Client: Here is my target, a DauR-like HTH domain-containing transcriptional regulator from Actinomycetota: MSDALEHPLAAALEPLLAAVGATAIAPAEARTEDVVLEWDGAPAVAVRLPHLSSALDRLLAEMTRQFDGRPLAELDRAEKQRVVALLEERGAFTVRHGVETVASALGVSRFTVYNYLNRQEKP

And here is the starting 80-residue minibinder: NEEDDEDDEEDNVPFTEDEELGVRILKFFFPAWRARRILRRIRRFLRRQGKPRVMRQVLRLFRRLGRRMRREMAIKNLNQ

The two are predicted to dock like this:
């Protein structure tokens, strides 16, 4: 039995669930913490959310992958400015301590990160 | 048959405030254009199945994900 995605809703959600690290669960196996989605008033699929304790770190790891695995602190100035712009678009600076975390990852001061952000907002 | 034209018009329907919130939450995982494409595909699927209200349940999933992200990562003002 390899039909884990028997319901059309589960199949439609698969790209989303995979992208965020969530798991589709049979409704009968749902736990209290799972989110059950209904179809015609009956449970169709349950979603188990991932642990997200390092979401900003995962975003920073994605930036590292975009630069061929090079440590972000080793990037040149123009590349660091690009990373800050990409991170701002992704909402990294709405996270508590986001500026401090990004500055640490880039090997620069918070002052430098703020300077990069100001240049983006006022061309 | 001009089914592609109808699909193009459905794809052009503006996002609701709740759908835009979903995009903001998904931006932590992948770029906004990809988030919008995924959400449009889900919305299109649900409308074709005659189940547009199921979209509210999908958006509730994103709100729960956003609340979990705030607790686990101390994210400030994610929903503003």
């Amino acid at each position: 039995m390899s039909d884990a995605l028997e319901h059309p809703l589960a199949a439609a959600l698969e790209p989303l669930l995979a992208a965020v690290g969530a798991t589709a669960i049979a409704p009968a196996e749902a736990r209290t913490e799972d989110v059950v989605l209904e179809w015609d008033g009956a449970p169709a699929v349950a979603v188990r959310l991932p642990h997200l304790s390092s979401a900003l770190d995962r975003l920073l790891a994605e930036m590292t992958r975009q630069f061929d695995g090079r440590p972000l602190a080793e990037l040149d100035r123009a590349e660091k400015q690009r990373v800050v712009a990409l991170l701002e678009e992704r909402g990294a600076f709405t996270v508590r301590h986001g500026v401090e975390t990004v500055a640490s990852a880039l090997g620069v001061s918070r002052f430098t990160v703020y300077n990069y952000l100001n240049r983006q907002e006022k061309p | 048959n001009e089914e592609d034209d109808e699909d193009d018009e459905e794809d052009n329907v503006p996002f609701t405030e709740d759908e835009e919130l979903g995009v903001r939450i998904l931006k932590f995982f992948f770029p906004a254009w990809r988030a919008r494409r995924i959400l449009r595909r889900i919305r299109r699927f649900l409308r074709r199945q005659g189940k547009p209200r199921v979209m509210r349940q999908v958006l509730r999933l994103f709100r729960r994900l956003g609340r979990r992200m705030r607790r686990e990562m101390a994210i400030k003002n994610l929903n503003q």

How does it sit?

Consultant: The structures and binding outcomes here are all computed predictions, not measurements. Binder Leu26, Phe29, Ile42, Val58 and Phe62, spread over three helices, cover the target's helical patch of Leu13, Leu16 and Val20. Binder Phe45, Leu46, Gln49 and Lys51 gather around target Trp39, with Lys51 forming a salt bridge to target Asp40. The binder's third helix follows the target's strands toward loop residues Leu49 and Leu52.

Client: Does swapping binder arginine 68 to lysine strengthen binding?

Consultant: Yes, stronger binding is predicted. In the third helix, Arg68 lies against target Leu49 and hydrogen-bonds to the backbone of Leu49 and Pro50. Lysine gives up those bonds but touches both Leu49 and Leu52, while binder Arg60 gains a bond to target Val36's backbone. The slimmer side chain may fit these leucines better. This becomes the current lead.

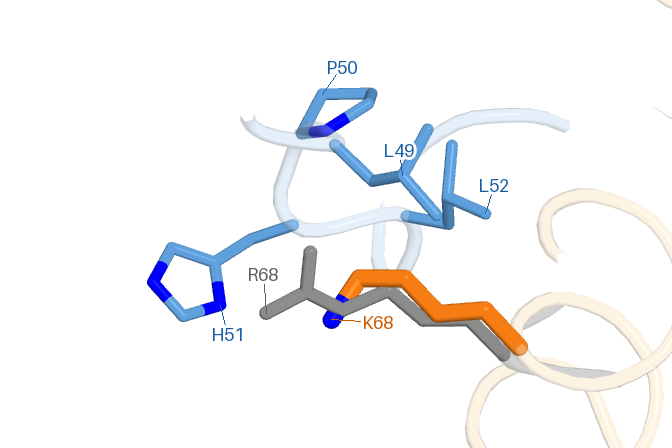
Arginine 68 to lysine beside target Leu49 to Leu52, with the old side chain gray, the new one orange and target residues blue. The close-ups each come from a single predicted structure, whose polar contacts are dashed; the text follows the consensus of the predictions, so the two can differ.

Client: How does alanine 74 to glycine look?

Consultant: Promising: predicted binding improves. In the binder loop after the third helix, alanine rests against target Arg96, whereas glycine only grazes Thr94 and Arg96. Binder Phe28 also gains contact with target Leu56 and Leu59, so a more flexible loop may let other residues settle. The current lead now carries both swaps.

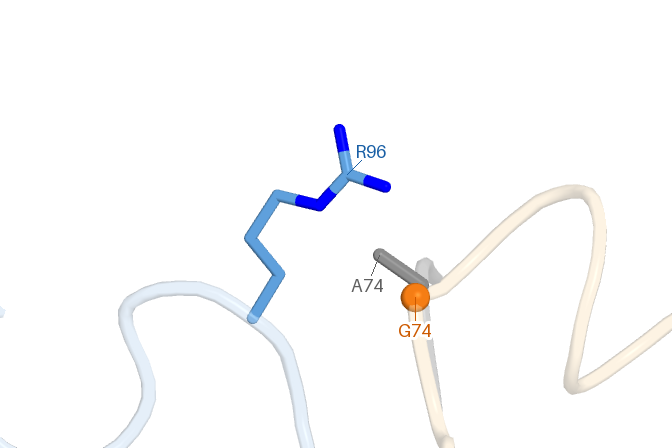
Alanine 74 to glycine near target Arg96.

Client: Is combining lysine 27 to arginine, phenylalanine 30 to methionine and glycine 74 to arginine a gain or a loss?

Consultant: Seemingly neither; the prediction is a wash. Arg27, in the first helix, adds contact with target Arg90 and Gly91. Loop residue Met30 trades contact with target Ala19 for a backbone hydrogen bond to Arg90. Arg74 bonds backbone to backbone with target Arg96 but brings positive charges together, and binder Phe28 leaves target Ala55, Leu56 and Leu59. These effects may cancel.

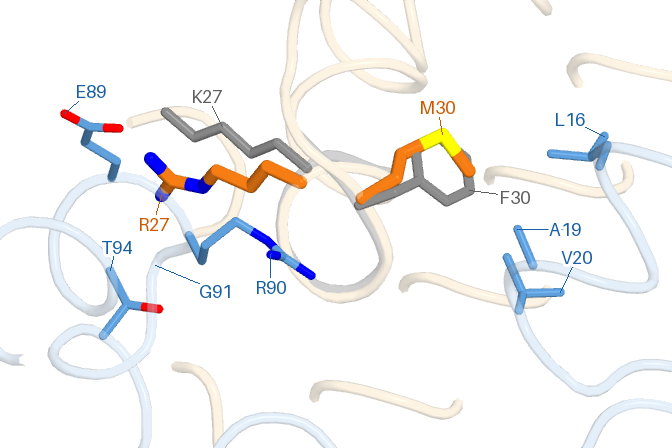
Lysine 27 to arginine and phenylalanine 30 to methionine near target Ala19, Arg90 and Gly91.

Client: Does phenylalanine 62 to isoleucine improve on the current lead?

Consultant: No; predicted binding about matches it. Either third-helix side chain meets target Leu16, suggesting the aromatic ring is dispensable. The current lead keeps phenylalanine.

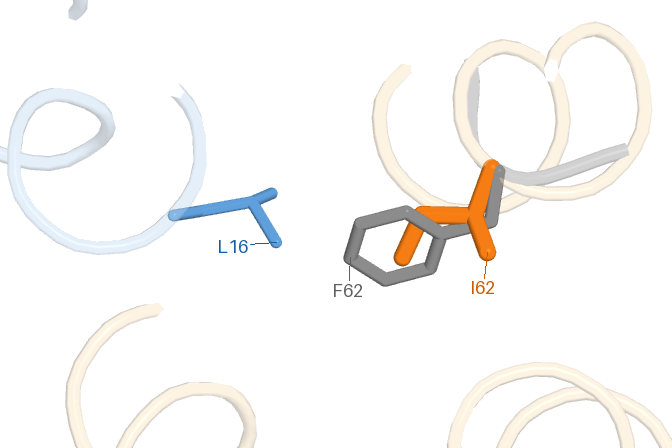
Phenylalanine 62 to isoleucine beside target Leu16.

Client: How do isoleucine 42 to tyrosine, phenylalanine 62 to tyrosine and glycine 74 to serine look together?

Consultant: Very poor; predicted binding falls sharply. In the second helix, Tyr42 retains target Leu13 and Leu16, adds Ala12 and hydrogen-bonds to their backbones. Tyr62 still meets target Leu16, and Ser74 leans on target Arg96. Burying hydroxyls in a greasy patch may cost more than the bonds repay, but no single swap can be blamed.

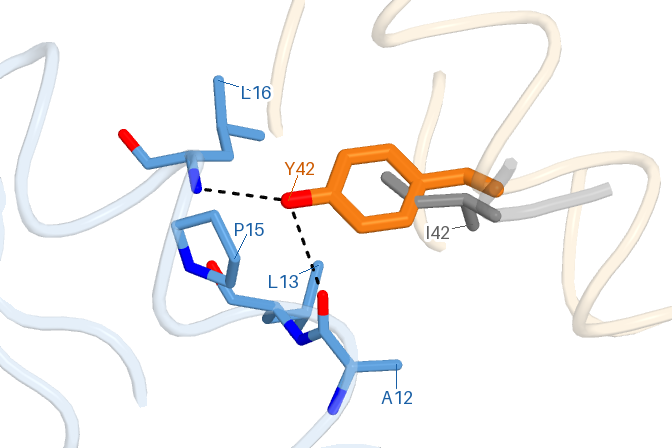
Isoleucine 42 to tyrosine near target Ala12, Leu13 and Leu16.

Client: Is glutamate 72 to tyrosine a gain or a loss?

Consultant: A large loss, by the prediction. Glu72, late in the third helix, touches target Leu52 and hydrogen-bonds to its backbone. Tyrosine keeps the contact without the bond, and binder Phe28 loses target Leu59. The carboxylate probably anchors this end of the helix.

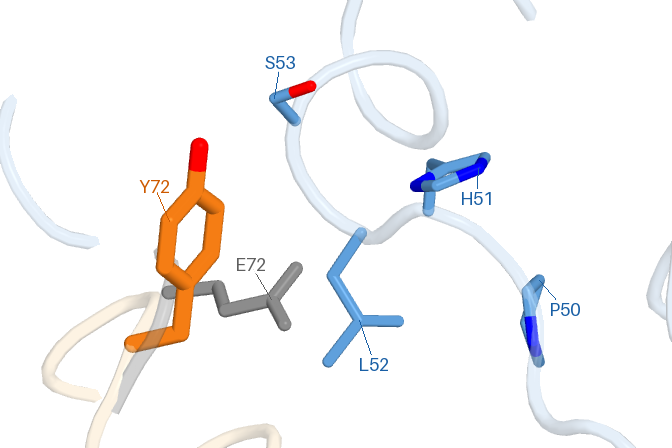
Glutamate 72 to tyrosine beside target Pro50 to Ser53.

Client: Do phenylalanine 62 to valine, methionine 69 to isoleucine and glutamine 80 to leucine bring stronger binding?

Consultant: No; modelled binding stays about level. The smaller Val62 only brushes target Leu16, Ile69 preserves the third helix's contact with target Leu52, and the binder's last residue has no lasting contact either way. Binder Phe28 loses its hold on target Leu56, Leu59 and Arg90, so the contacts do not readily explain the tie.

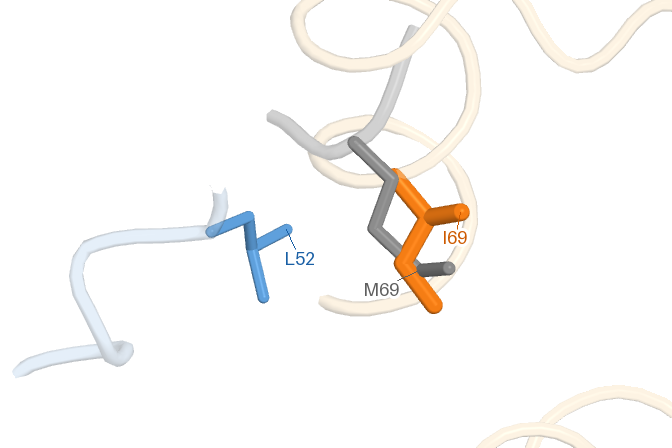
Methionine 69 to isoleucine beside target Leu52.

Client: How does glycine 74 to arginine look alone?

Consultant: Poor; predicted binding deteriorates. Arginine replaces glycine's faint contacts with a backbone bond to target Arg96, but binder Phe28 loses target Leu56. Reduced loop flexibility or repulsion from Arg96 could outweigh the bond.

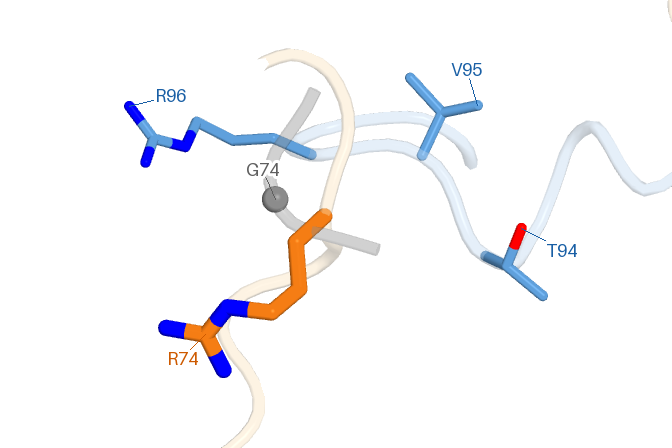
Glycine 74 to arginine near target Thr94, Val95 and Arg96.

Client: Is the variant with phenylalanine 30 to methionine, glutamate 72 to tyrosine and glycine 74 to arginine a gain or a loss?

Consultant: A predicted loss. Met30 only skims target Ala19, Val20 and Arg90, Tyr72 lacks the bond to target Leu52, and Arg74 scarcely reaches target Thr94. Binder Phe28 and Phe29 also lose backbone bonds to target Arg90. The swaps at 72 and 74 each hurt alone, so both plausibly contribute.

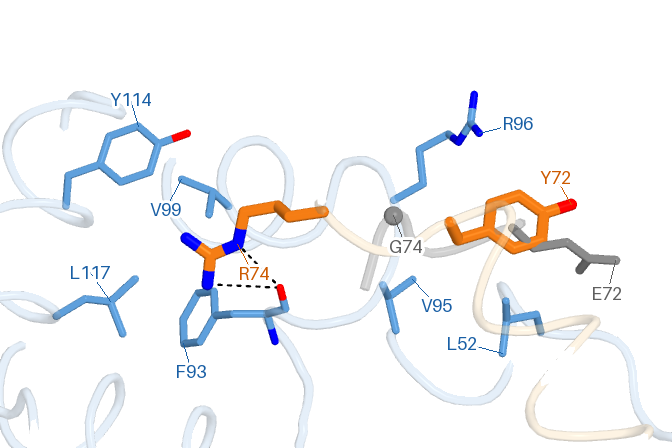
Glutamate 72 to tyrosine and glycine 74 to arginine near target Leu52 and Arg96, with the old binder overlaid on the new pose.

Client: Does lysine 27 to arginine alone strengthen binding?

Consultant: No; computed binding is about that of the current lead. Arginine keeps the backbone bond to target Arg90 and adds contact with Arg90 and Gly91, while binder Phe28 loses target Leu56, perhaps an even trade.

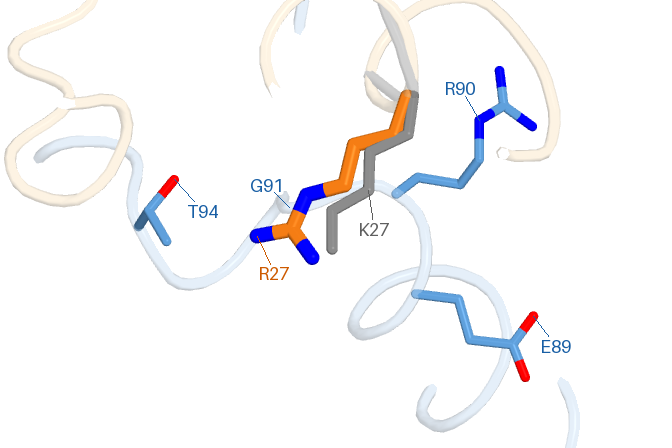
Lysine 27 to arginine near target Glu89, Arg90 and Gly91.

Client: How do lysine 27 to arginine, phenylalanine 30 to methionine and phenylalanine 62 to isoleucine look together?

Consultant: Promising: modelled binding improves. Arg27 keeps its bond to target Arg90, lies against that residue and adds a bond to Glu89's backbone. Met30 retains target Ala19 and bonds through its own backbone to Arg90. Ile62 stays on target Leu16, and binder Ile38 picks up target Pro15. The swaps at 27 and 62 are neutral alone and Met30 is not isolated, so the credit goes to the combination. All three join the current lead.

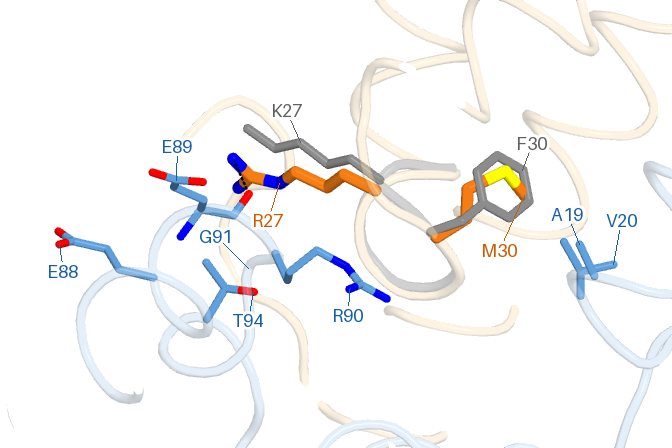
Lysine 27 to arginine and phenylalanine 30 to methionine near target Ala19, Glu89 and Arg90.

Client: Are phenylalanine 29 to leucine, arginine 64 to lysine and glutamate 72 to leucine a gain or a loss together?

Consultant: Seemingly a loss, as modelled. In the first helix, Leu29 keeps target Val20 but exchanges Leu52 for Ala55. In the third, Lys64 reproduces arginine's contacts with target Glu33, Val35 and Leu49, while Leu72's side chain cannot bond to target Leu52. Binder Phe28 also leaves target Ala55, Leu56 and Leu59. Positions 29 and 72 seem the likelier causes.

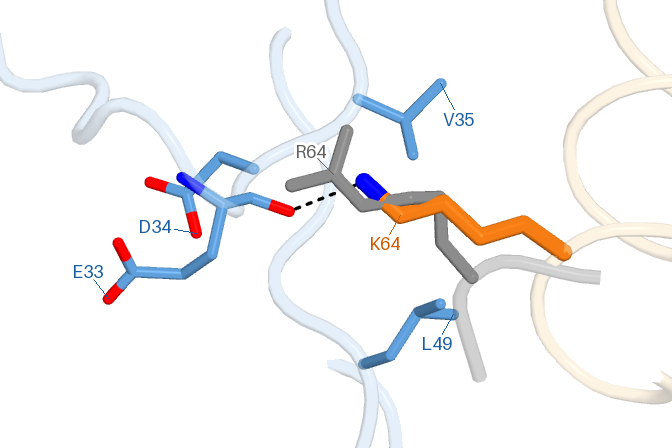
Arginine 64 to lysine near target Glu33, Val35 and Leu49.

Client: Does glutamate 72 to asparagine bring stronger binding?

Consultant: No, predicted binding weakens. Asparagine loses both the contact and the bond with target Leu52, although binder Lys68 gains a bond to target Pro50's backbone. Polarity alone seems insufficient without glutamate's reach or charge.

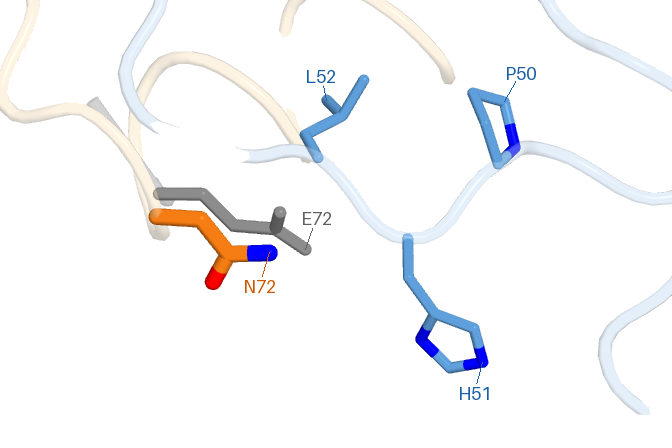
Glutamate 72 to asparagine near target Pro50, His51 and Leu52.

Client: How does glycine 74 to tryptophan look?

Consultant: Poor; binding is expected to deteriorate. Tryptophan rests against target Arg96, where glycine lightly brushes Thr94 to Arg96. Added contact does not explain a loss, but as with alanine and arginine, the binder loop may miss glycine's backbone freedom.

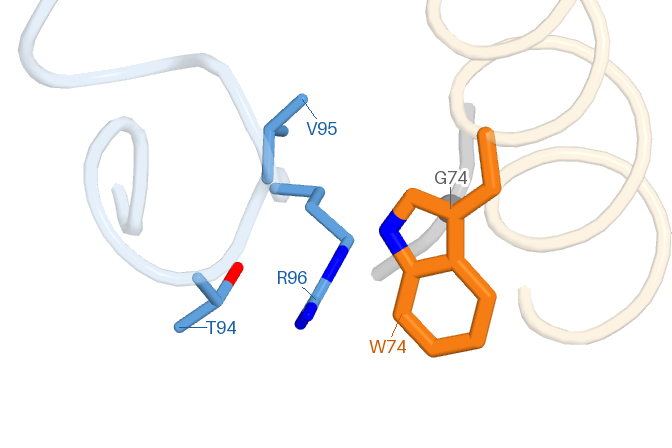
Glycine 74 to tryptophan near target Thr94, Val95 and Arg96.

Client: Is combining proline 31 to lysine, leucine 65 to tyrosine and lysine 68 to tryptophan a gain or a loss?

Consultant: A large predicted loss. Binder loop position 31 remains at the fringe of target Arg90. Tyr65 and Trp68 keep the old contacts and both add target Pro50, with Trp68 also reaching Ala55. However, binder Arg27 and Phe28 lose their backbone bonds to target Arg90, and binder Phe29 loses target Leu52. Bulky rings on the third helix may displace the first, though no swap is isolated.

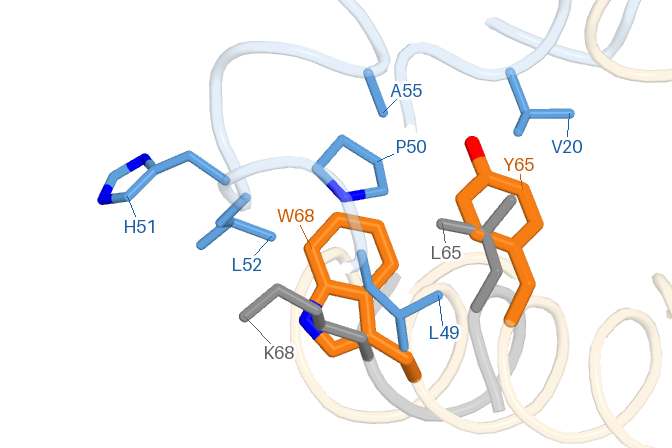
Leucine 65 to tyrosine and lysine 68 to tryptophan near target Val20, Leu49, Pro50 and Leu52.

Client: Does phenylalanine 29 to glutamine strengthen binding?

Consultant: No, modelled binding weakens. Phenylalanine spans target Val20 and Leu52, while glutamine holds only Val20. Binder Met73 also loses target Leu52 and its backbone bond with Arg96. A large nonpolar ring probably suits this hydrophobic gap better than an amide.

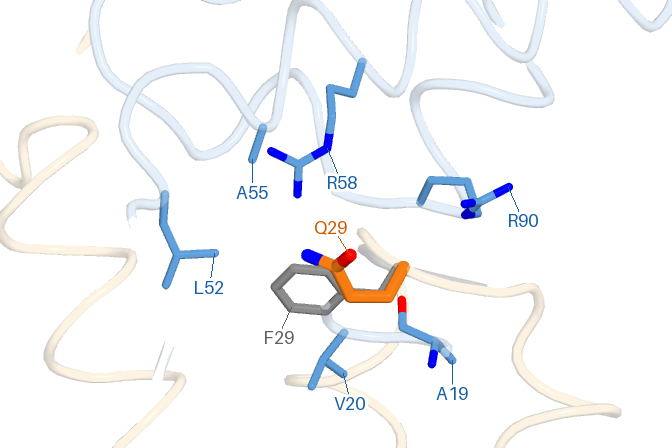
Phenylalanine 29 to glutamine near target Val20, Leu52 and Ala55.

Client: How do leucine 21 to glutamate, glutamate 72 to tyrosine and isoleucine 75 to arginine look?

Consultant: Poor; predicted binding declines. First-helix position 21 has no stable target contact either way. Tyr72 reaches target Arg96 but again forfeits the Leu52 bond, and loop residue Arg75 loses isoleucine's contacts with target Thr94 and Val95. Either could contribute.

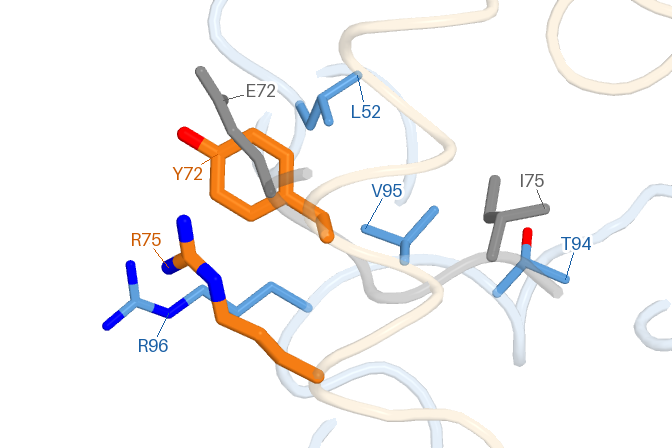
Glutamate 72 to tyrosine and isoleucine 75 to arginine near target Leu52 and Thr94 to Arg96, with the old binder overlaid on the new pose.

Client: Which variant is best overall?

Consultant: The one with Arg27, Met30, Ile62, Lys68 and Gly74. It is predicted to bind far better than the start, with a confidently modelled interface. Its sequence is: NEEDDEDDEEDNVPFTEDEELGVRILRFFMPAWRARRILRRIRRFLRRQGKPRVMRQVLRLIRRLGRKMRREMGIKNLNQ

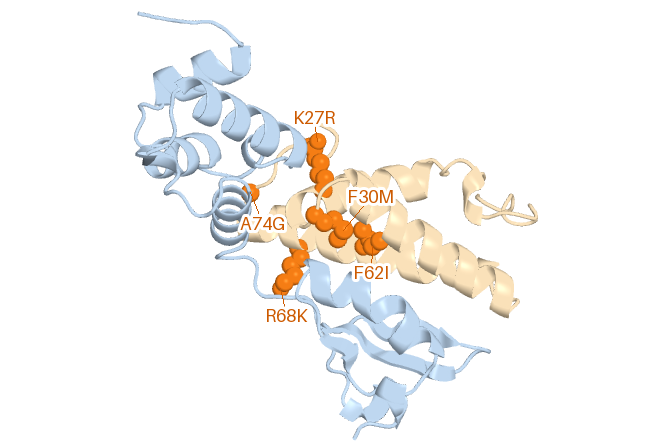
The final complex, with the target pale blue, the binder pale orange and side chains that differ from the start as orange spheres.

Client: What does this target want from a binder?

Consultant: The predictions favor nonpolar side chains at binder positions 26, 42, 58, 62 and 65 over target Leu13, Leu16 and Val20, with some latitude in size at 62. They favor binder Phe29 spanning target Val20 and Leu52, Glu72 bonding to that leucine's backbone, lysine at 68 and glycine at 74. Binder Arg27 and Met30, beside target Arg90, help as a set with Ile62.

The best model also seats binder Phe28 against target Leu56 and Leu59, places binder Met73 and Ile75 by target Val95, and retains the cluster around target Trp39, though no variant isolates those residues. The predictions argue against replacing Glu72, adding a side chain at 74 or making 29 polar. More tentatively, since the evidence comes from combined swaps, they disfavor tyrosines at 42 and 62 and bulky aromatics at 65 and 68, even where these add contacts.